Engineer: One arginine stands out at this helical site on bacterial glutamyl-tRNA amidotransferase: the starting 67-residue minibinder both packs against it and pairs with its charge.

The target is: MTQTAPLKTRLNEDTKAAMRSGDKARLGTLRLMQAAIKQLEVDTRSDLDDTQILAALDKMVKQRRESISQYQNANREDLAAKEQAELEIIQAYLPQQLSEDEIRDHIEAAISETGAESPRDMGKVMGVLKPKLQGRADMGAVSGLVKARLS

The starting binder is: SPKELAGDSPDEYEAIFEEMAALVRRYYVREGKAPGRSAAAVREVFELMKPDMEADLQEILDEVRAQ

Folding the sequences together gives this model.
Amino acid sequence: MTQTAPLKTRLNEDTKAAMRSGDKARLGTLRLMQAAIKQLEVDTRSDLDDTQILAALDKMVKQRRESISQYQNANREDLAAKEQAELEIIQAYLPQQLSEDEIRDHIEAAISETGAESPRDMGKVMGVLKPKLQGRADMGAVSGLVKARLS
Amino acid sequence: SPKELAGDSPDEYEAIFEEMAALVRRYYVREGKAPGRSAAAVREVFELMKPDMEADLQEILDEVRAQ
């Protein structure tokens, strides 16, 4: 029994719903997400699974967060608001974000699982964490926490 | 019920082309621009998407016509 439709299927159906409702801003963002997925499928010559799709969407969220910061620093709240609106659409496809405590629990479990003892073990730890946390946490922040923990 | 039914194929195709042009520009600026990646390469991705976009539009037009 399938409990969740694949992300690609959900995205395709939501895109058609945005067309039906005439929501052009939402449609534009959903089509950008489809384009990012298609580009990766072309580059890898394969269909993406949900893990790969979540990674692509997480990258798009990071880009929007960076743009928001840049526009706010330039006193362009109007442009920051447009980026925020796109970010919210993309974020709806990512799982609910983990709390700091939940992230720390995952980090401790990954360190225990890999036997990591020092920063040179970061690759092992991040390899365990990425499939579990991608799309649910800021992976740059997670990396910093792991490095701090292993230091 | 919707009062407007799809009837003018040139207008529908014009809307598709305008949507694609806007998406190519936005994608190129935000997600697709990378060292060594040309605007032509990004446009190729959108050309691959075009049949799906046209199929989506046709499905919606068929739904409207059936009402």
């Amino acid at each position: 029994m399938t409990q969740t439709a694949p992300l690609k299927t959900r995205l395709n159906e939501d895109t058609k719903a945005a067309m039906r409702s005439g929501d052009k801003a939402r449609l534009g963002t959903l089509r950008l997400m489809q384009a990012a997925i298609k580009q990766l499928e072309v580059d890898t010559r394969s269909d993406l699974d949900d893990t790969q799709i979540l990674a692509a969407l997480d990258k798009m969220v990071k880009q929007r967060r960076e743009s928001i910061s840049q526009y706010q620093n330039a006193n362009r709240e109007d442009l920051a608001a447009k980026e925020q609106a796109e970010l919210e659409i993309i974020q709806a496809y990512l799982p609910q974000q983990l709390s700091e405590d939940e992230i720390r629990d995952h980090i401790e479990a990954a360190i225990s699982e890999t036997g990591a003892e020092s920063p040179r073990d970061m690759g092992k730890v991040m390899g365990v964490l990425k499939p579990k946390l991608q799309g649910r946490a800021d992976m740059g922040a997670v990396s910093g926490l792991v490095k701090a923990r292993l230091s | 019920s919707p009062k407007e039914l799809a009837g003018d194929s040139p207008d529908e195709y014009e809307a598709i082309f305008e949507e694609m042009a806007a998406l190519v520009r936005r994608y190129y600026v935000r997600e697709g621009k990378a060292p060594g990646r040309s605007a032509a390469a990004v446009r190729e991705v959108f050309e691959l998407m075009k049949p799906d976009m046209e199929a989506d539009l046709q499905e919606i037009l068929d739904e409207v016509r059936a009402q």

Analyst: That is the target's Arg31, flanked by Gly28, Leu32 and Ala35. Every structure and outcome here is computed, not measured.

Engineer: Would Asp52Glu, in the binder's second helix, be a gain or a loss?

Analyst: A predicted gain. Asp52 has no stable contact, whereas glutamate, one carbon longer, forms a salt bridge with the target's Lys38. This becomes the best design so far.

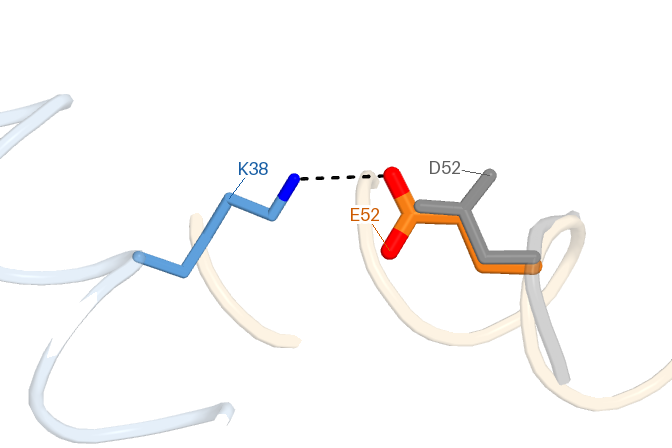
Asp52Glu beside Lys38, with the old side chain gray, the new one orange and the target blue. Only one of the repeated predictions is pictured each time, with dashes for its possible hydrogen bonds; some don't hold up in repeat predictions, and the text doesn't count them.

Engineer: Is the Glu63Phe variant a poorer binder?

Analyst: Yes, it is predicted to be poorer. A neutral ring cannot replace the salt bridge to the target's Arg20, and the binder's Glu59 loses its bridge there too.

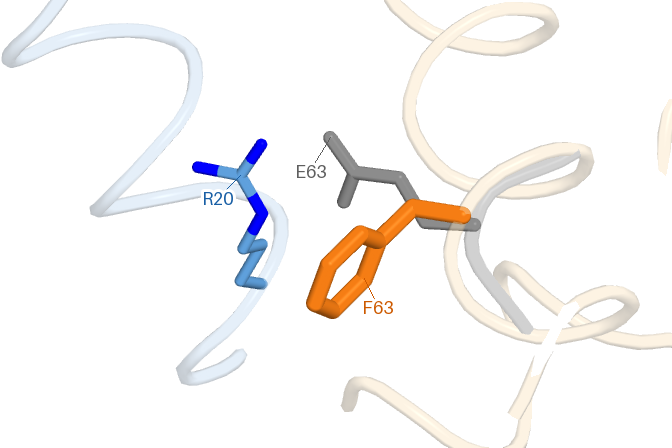
Glu63Phe with the target's Arg20.

Engineer: Would adopting Arg37Val, Asp56Ala and Glu59Arg improve our hit?

Analyst: No, a large predicted setback, with no reliable placement of the binder. The original residues bridge to the target's Asp43, Arg31, and Lys16 and Arg20, respectively. Losing those pairings is a plausible cause.

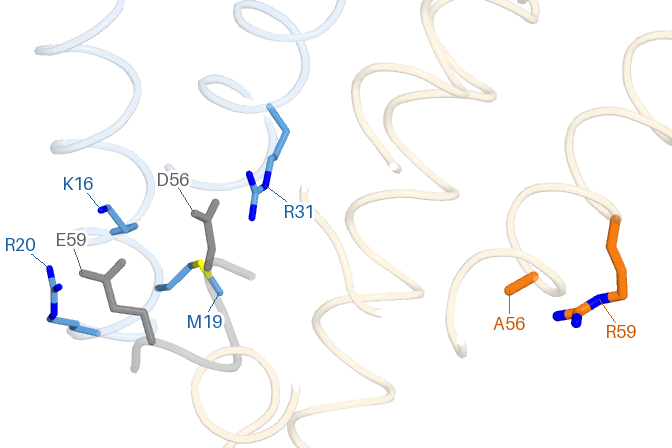
Asp56Ala and Glu59Arg laid onto the earlier pose, near the target's Lys16, Met19, Arg20 and Arg31.

Engineer: Gain or loss for Glu31His, in the first helix?

Analyst: A computed loss. Glutamate packs against the target's Met60 and pairs with Arg64. Histidine, lacking the negative charge, only grazes Gln63.

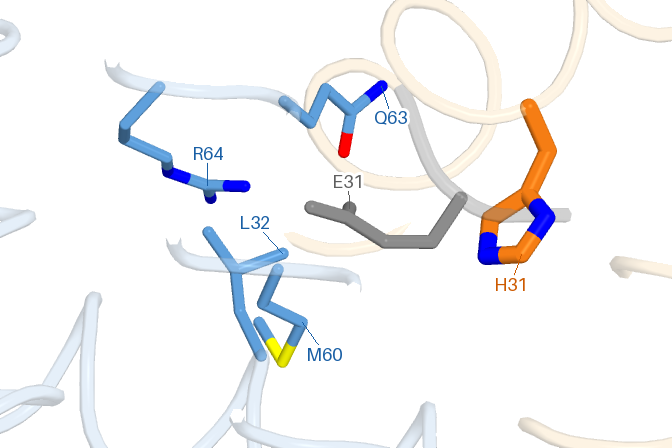
Glu31His with the target's Leu32, Met60, Gln63 and Arg64.

Engineer: Does Pro51Ala make a poorer binder?

Analyst: No, an equivalent one by prediction, and it is not kept. Neither residue holds a contact from this second-helix position.

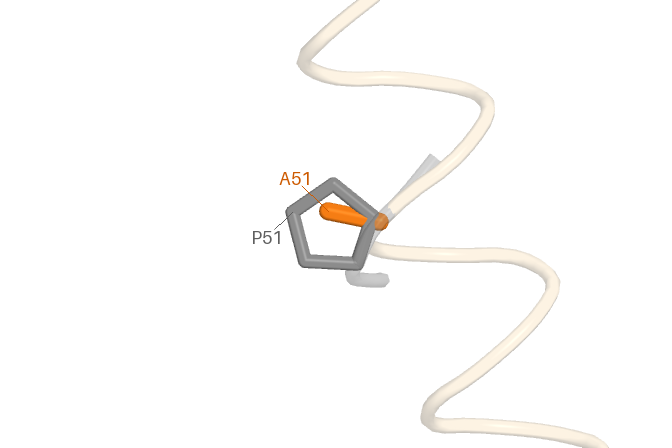
Pro51Ala, with no target residue close enough to draw.

Engineer: Would switching to Pro2Ser, Asp8Phe and Ala55Glu help?

Analyst: Yes, a predicted improvement, and all three carry forward. The pose shifts and the binder's opening loop engages: Phe8 rests on the target's Gly22, Leu5 packs against Arg20, and Ala6 makes a backbone hydrogen bond with Arg20. Ser2 brushes the target and Glu55 stays free. Glycine leaves room for a ring, but this trial isolates no single substitution.

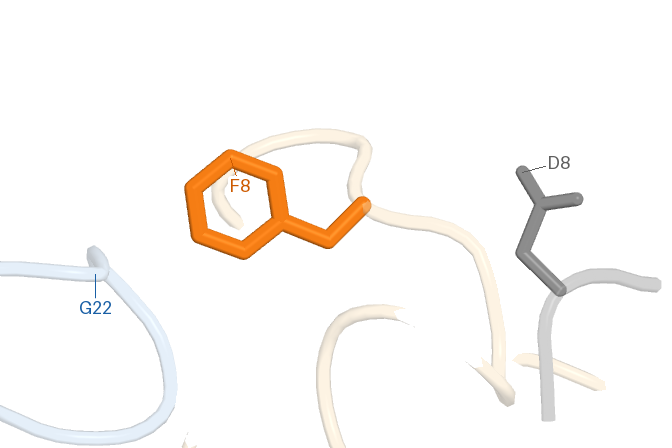
Asp8Phe by the target's Gly22, with the old binder laid onto the new pose.

Engineer: Are Ala21Leu and Pro51Ala together a gain or a loss?

Analyst: A modelled gain, giving a new best design so far. Pro51Ala alone was neutral on an earlier design, which hints at Leu21 in the first helix. Neither position touches the target, so their contacts offer no explanation.

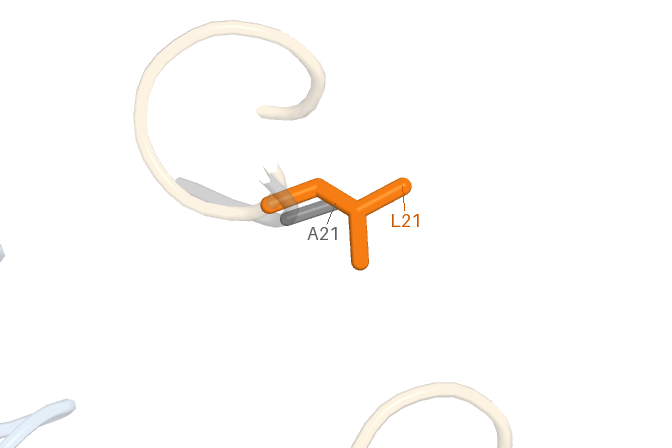
Ala21Leu, with no target residue near enough to show.

Engineer: Is binding poorer with Lys3Asp, Leu57Ile and Ile60Tyr?

Analyst: Yes, far poorer in the prediction. Position 3 lets go of the target's Arg20, and positions 57 and 60 both leave Met19. The pose moves, and binder residues Leu5 and Ala6 lose their contacts. The altered shapes may fit the Met19 patch badly.

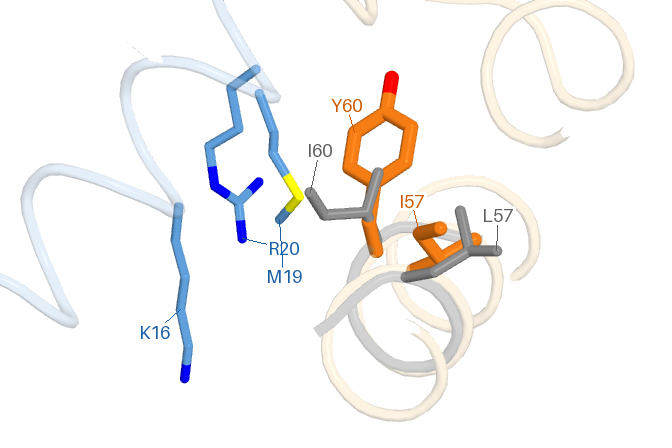
Ile60Tyr and Leu57Ile near the target's Lys16, Met19 and Arg20.

Engineer: Would Glu19Met, Leu57Arg and Ile60Val advance the design?

Analyst: No, a major computed setback, and no trustworthy pose emerges. The substitutions remove the acid paired with the target's Lys24, put a charge where leucine met Met19, and shorten another Met19 partner. Any could contribute.

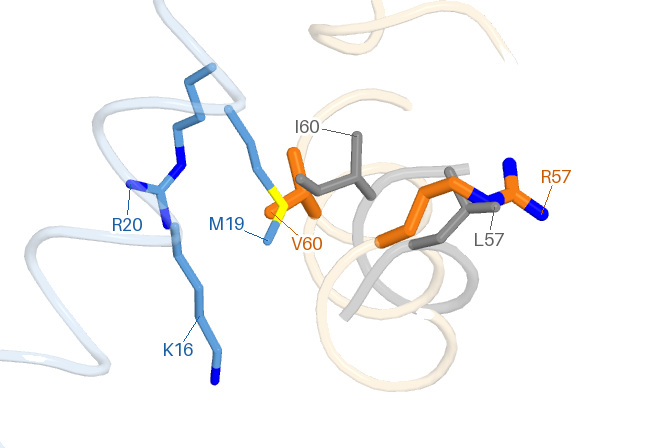
Ile60Val and Leu57Arg with the target's Lys16, Met19 and Arg20.

Engineer: Would Met49Leu be a gain or a loss?

Analyst: Neither is predicted, so methionine stays. Both lie against the target's Gln34 and Ala35, suggesting that either hydrophobic shape serves.

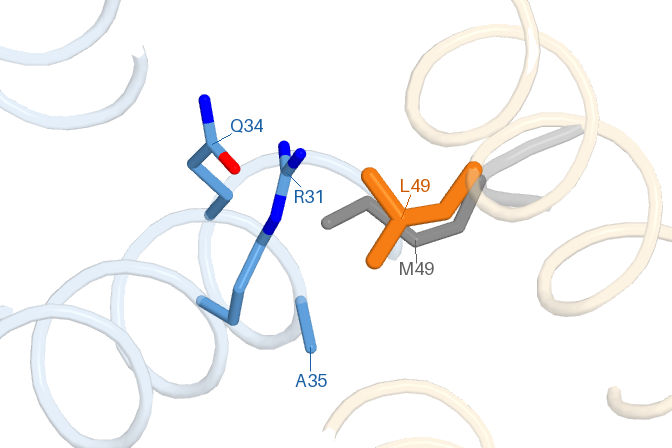
Met49Leu near the target's Arg31, Gln34 and Ala35.

Engineer: Do Leu23Val and Leu57Ala give a poorer binder?

Analyst: Yes, as modelled. Val23 keeps the target's Leu32 but no longer reaches Gly28, and Ala57 hardly meets Met19. Smaller side chains probably leave these surfaces less well covered.

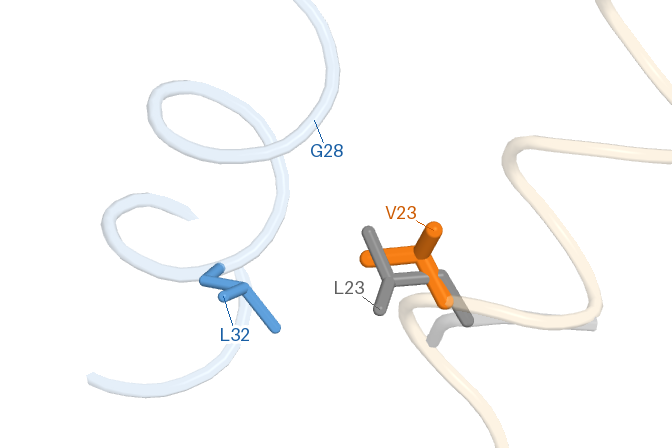
Leu23Val with the target's Gly28 and Leu32.

Engineer: Would trading up or down describe a move to Met53Ile?

Analyst: Down, a predicted setback. Both residues pack against the target's Arg31, so the contacts leave this unexplained. Flexible methionine may follow arginine's long side chain better than branched isoleucine.

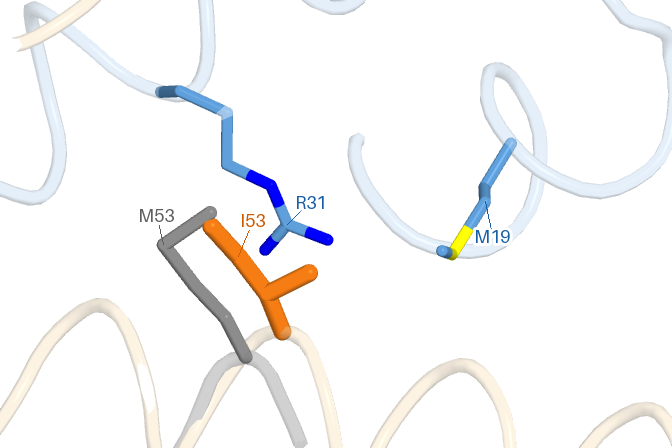
Met53Ile beside the target's Met19 and Arg31.

Engineer: Gain or loss with Leu23Ser, Tyr27Val and Arg37Asn?

Analyst: A large predicted loss. Ser23 leaves the target's Gly28 and Leu32, Val27 keeps Leu32 but gives up Ala35 and Ala36, and Asn37 loses Gln39 and the Asp43 bridge. Hydrophobic coverage and charge pairing go together, so their shares are unclear.

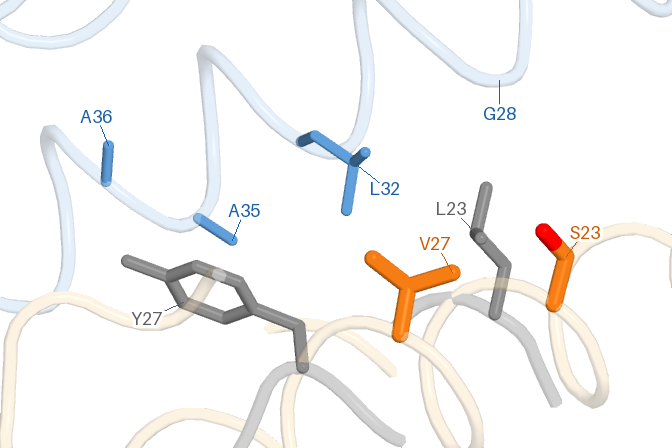
Tyr27Val and Leu23Ser with the target's Gly28, Leu32, Ala35 and Ala36.

Engineer: Is the variant with Ala6Arg, Tyr13Thr and Ile16Gln poorer?

Analyst: Yes, it is expected to bind far less well. Positions 6 and 13 lose their hydrogen bonds to the backbone of the target's Arg20, and position 16 moves from Lys24 to Leu27. The binder's Leu5 and Phe8 also detach, suggesting that the loop's hold is fragile.

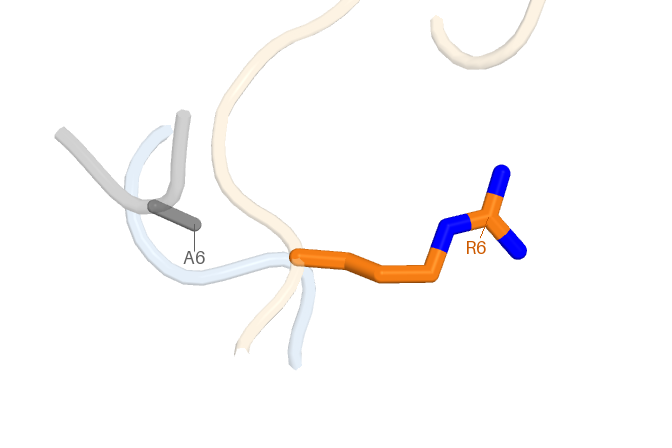
Ala6Arg, with the old binder laid onto the new pose and no target residue close enough to draw.

Engineer: Would Glu59Asp improve our hit?

Analyst: No, it is a lateral change in the prediction, and is not adopted. The shorter acid keeps the target's Lys16 but misses Arg20. That bridge may be dispensable, as may Leu57's contact with the target's Met19, which lapses as Asp56 picks it up.

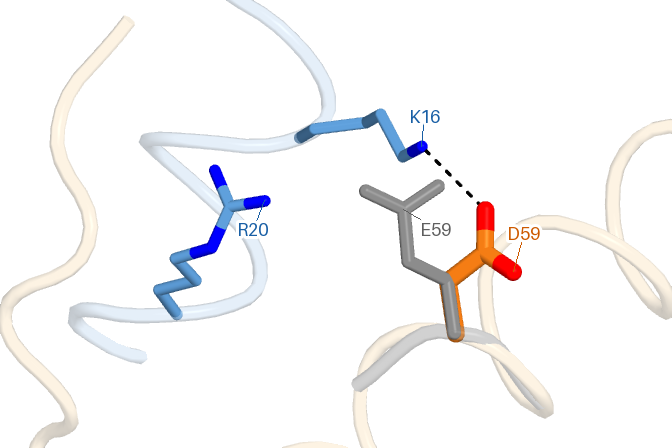
Glu59Asp with the target's Lys16 and Arg20.

Engineer: Is Glu44Arg a gain or a loss?

Analyst: Neither, as computed, so glutamate stays. This second-helix position has no lasting contact with either charge, which probably explains the tolerance.

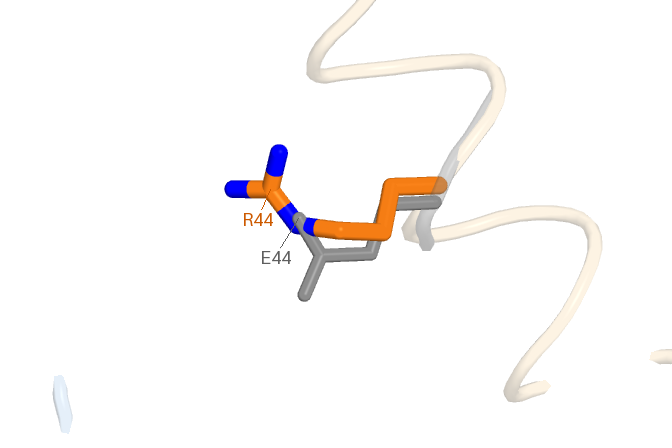
Glu44Arg, with no target residue in drawing range.

Engineer: Do Tyr13Trp, Val24Tyr and Glu63Asp weaken binding?

Analyst: Yes, weaker binding is predicted. Trp13 lacks tyrosine's hydroxyl and loses both the hydrogen bond and the packing with the target's Arg20, though Asp63 still bridges to it. Tyr24 loses valine's faint contacts. The pose shifts, and binder residues Leu5 and Ala6 disengage.

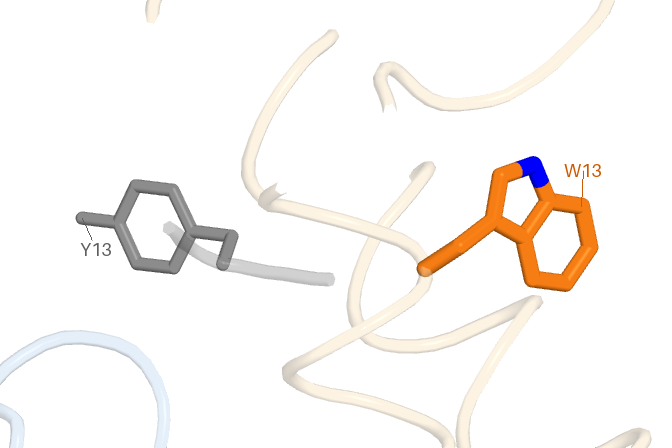
Tyr13Trp, with the old binder laid onto the new pose and no target residue near enough to show.

Engineer: Would swapping in Ala6Tyr, Leu23Ala and Arg37Glu be an improvement?

Analyst: No, a severe predicted setback. Tyr6 packs against the target's Arg20 without the backbone hydrogen bond, and Ala23 scarcely reaches Leu32. Glu37 loses the bridge to the target's Asp43, which would be expected to repel it.

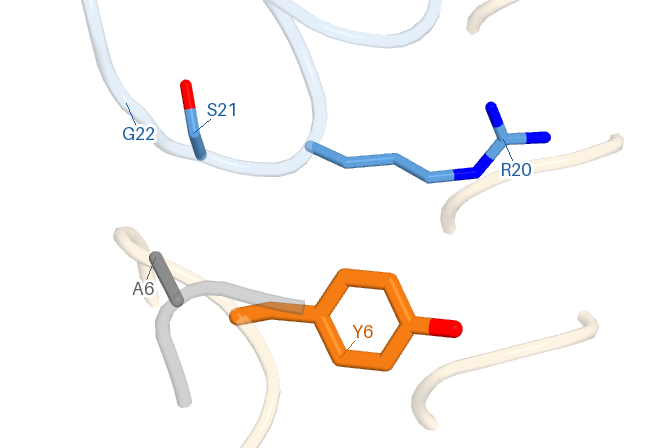
Ala6Tyr near the target's Arg20, Ser21 and Gly22.

Engineer: Which design comes out best overall?

Analyst: The one carrying Pro2Ser, Asp8Phe, Ala21Leu, Pro51Ala, Asp52Glu and Ala55Glu. It is predicted to bind far better than the start, with a confidently modelled interface.

Its sequence is: SSKELAGFSPDEYEAIFEEMLALVRRYYVREGKAPGRSAAAVREVFELMKAEMEEDLQEILDEVRAQ

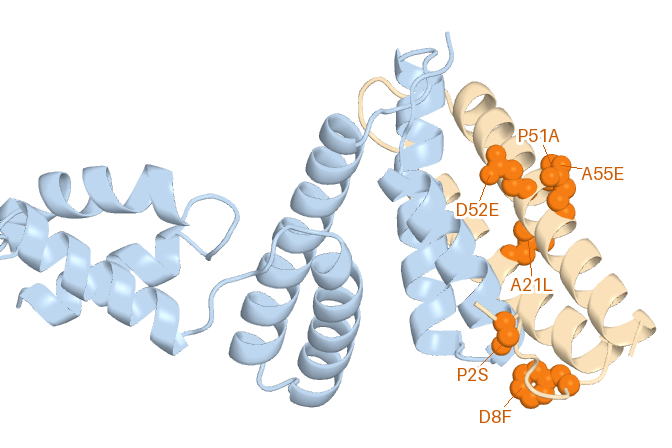
The final complex, target pale blue and binder pale orange, with side chains changed from the start as orange spheres.

Engineer: What does this target want from a binder?

Analyst: The predictions favor acids facing its basic residues: binder Glu52 at Lys38, Asp56 at Arg31, Glu19 at Lys24, Glu63 at Arg20, and either acid at position 59 for Lys16. Glu31 is preferred to histidine, although its bridge is absent from the final model. The target's Asp43 takes the opposite charge, binder Arg37.

They also favor full-sized hydrophobic side chains: binder Leu23 and Tyr27 across the target's stretch from Gly28 to Ala36, Met53 on Arg31, Leu57 and Ile60 on Met19, and methionine or leucine at position 49. Around the target's Arg20 to Gly22, they favor binder Ala6 and Tyr13 hydrogen-bonding to the backbone, with Phe8 alongside.

Avoid shrinking the hydrophobic residues, removing or reversing the paired charges, and putting bulk at position 6, bearing in mind that much of this evidence comes from combined substitutions.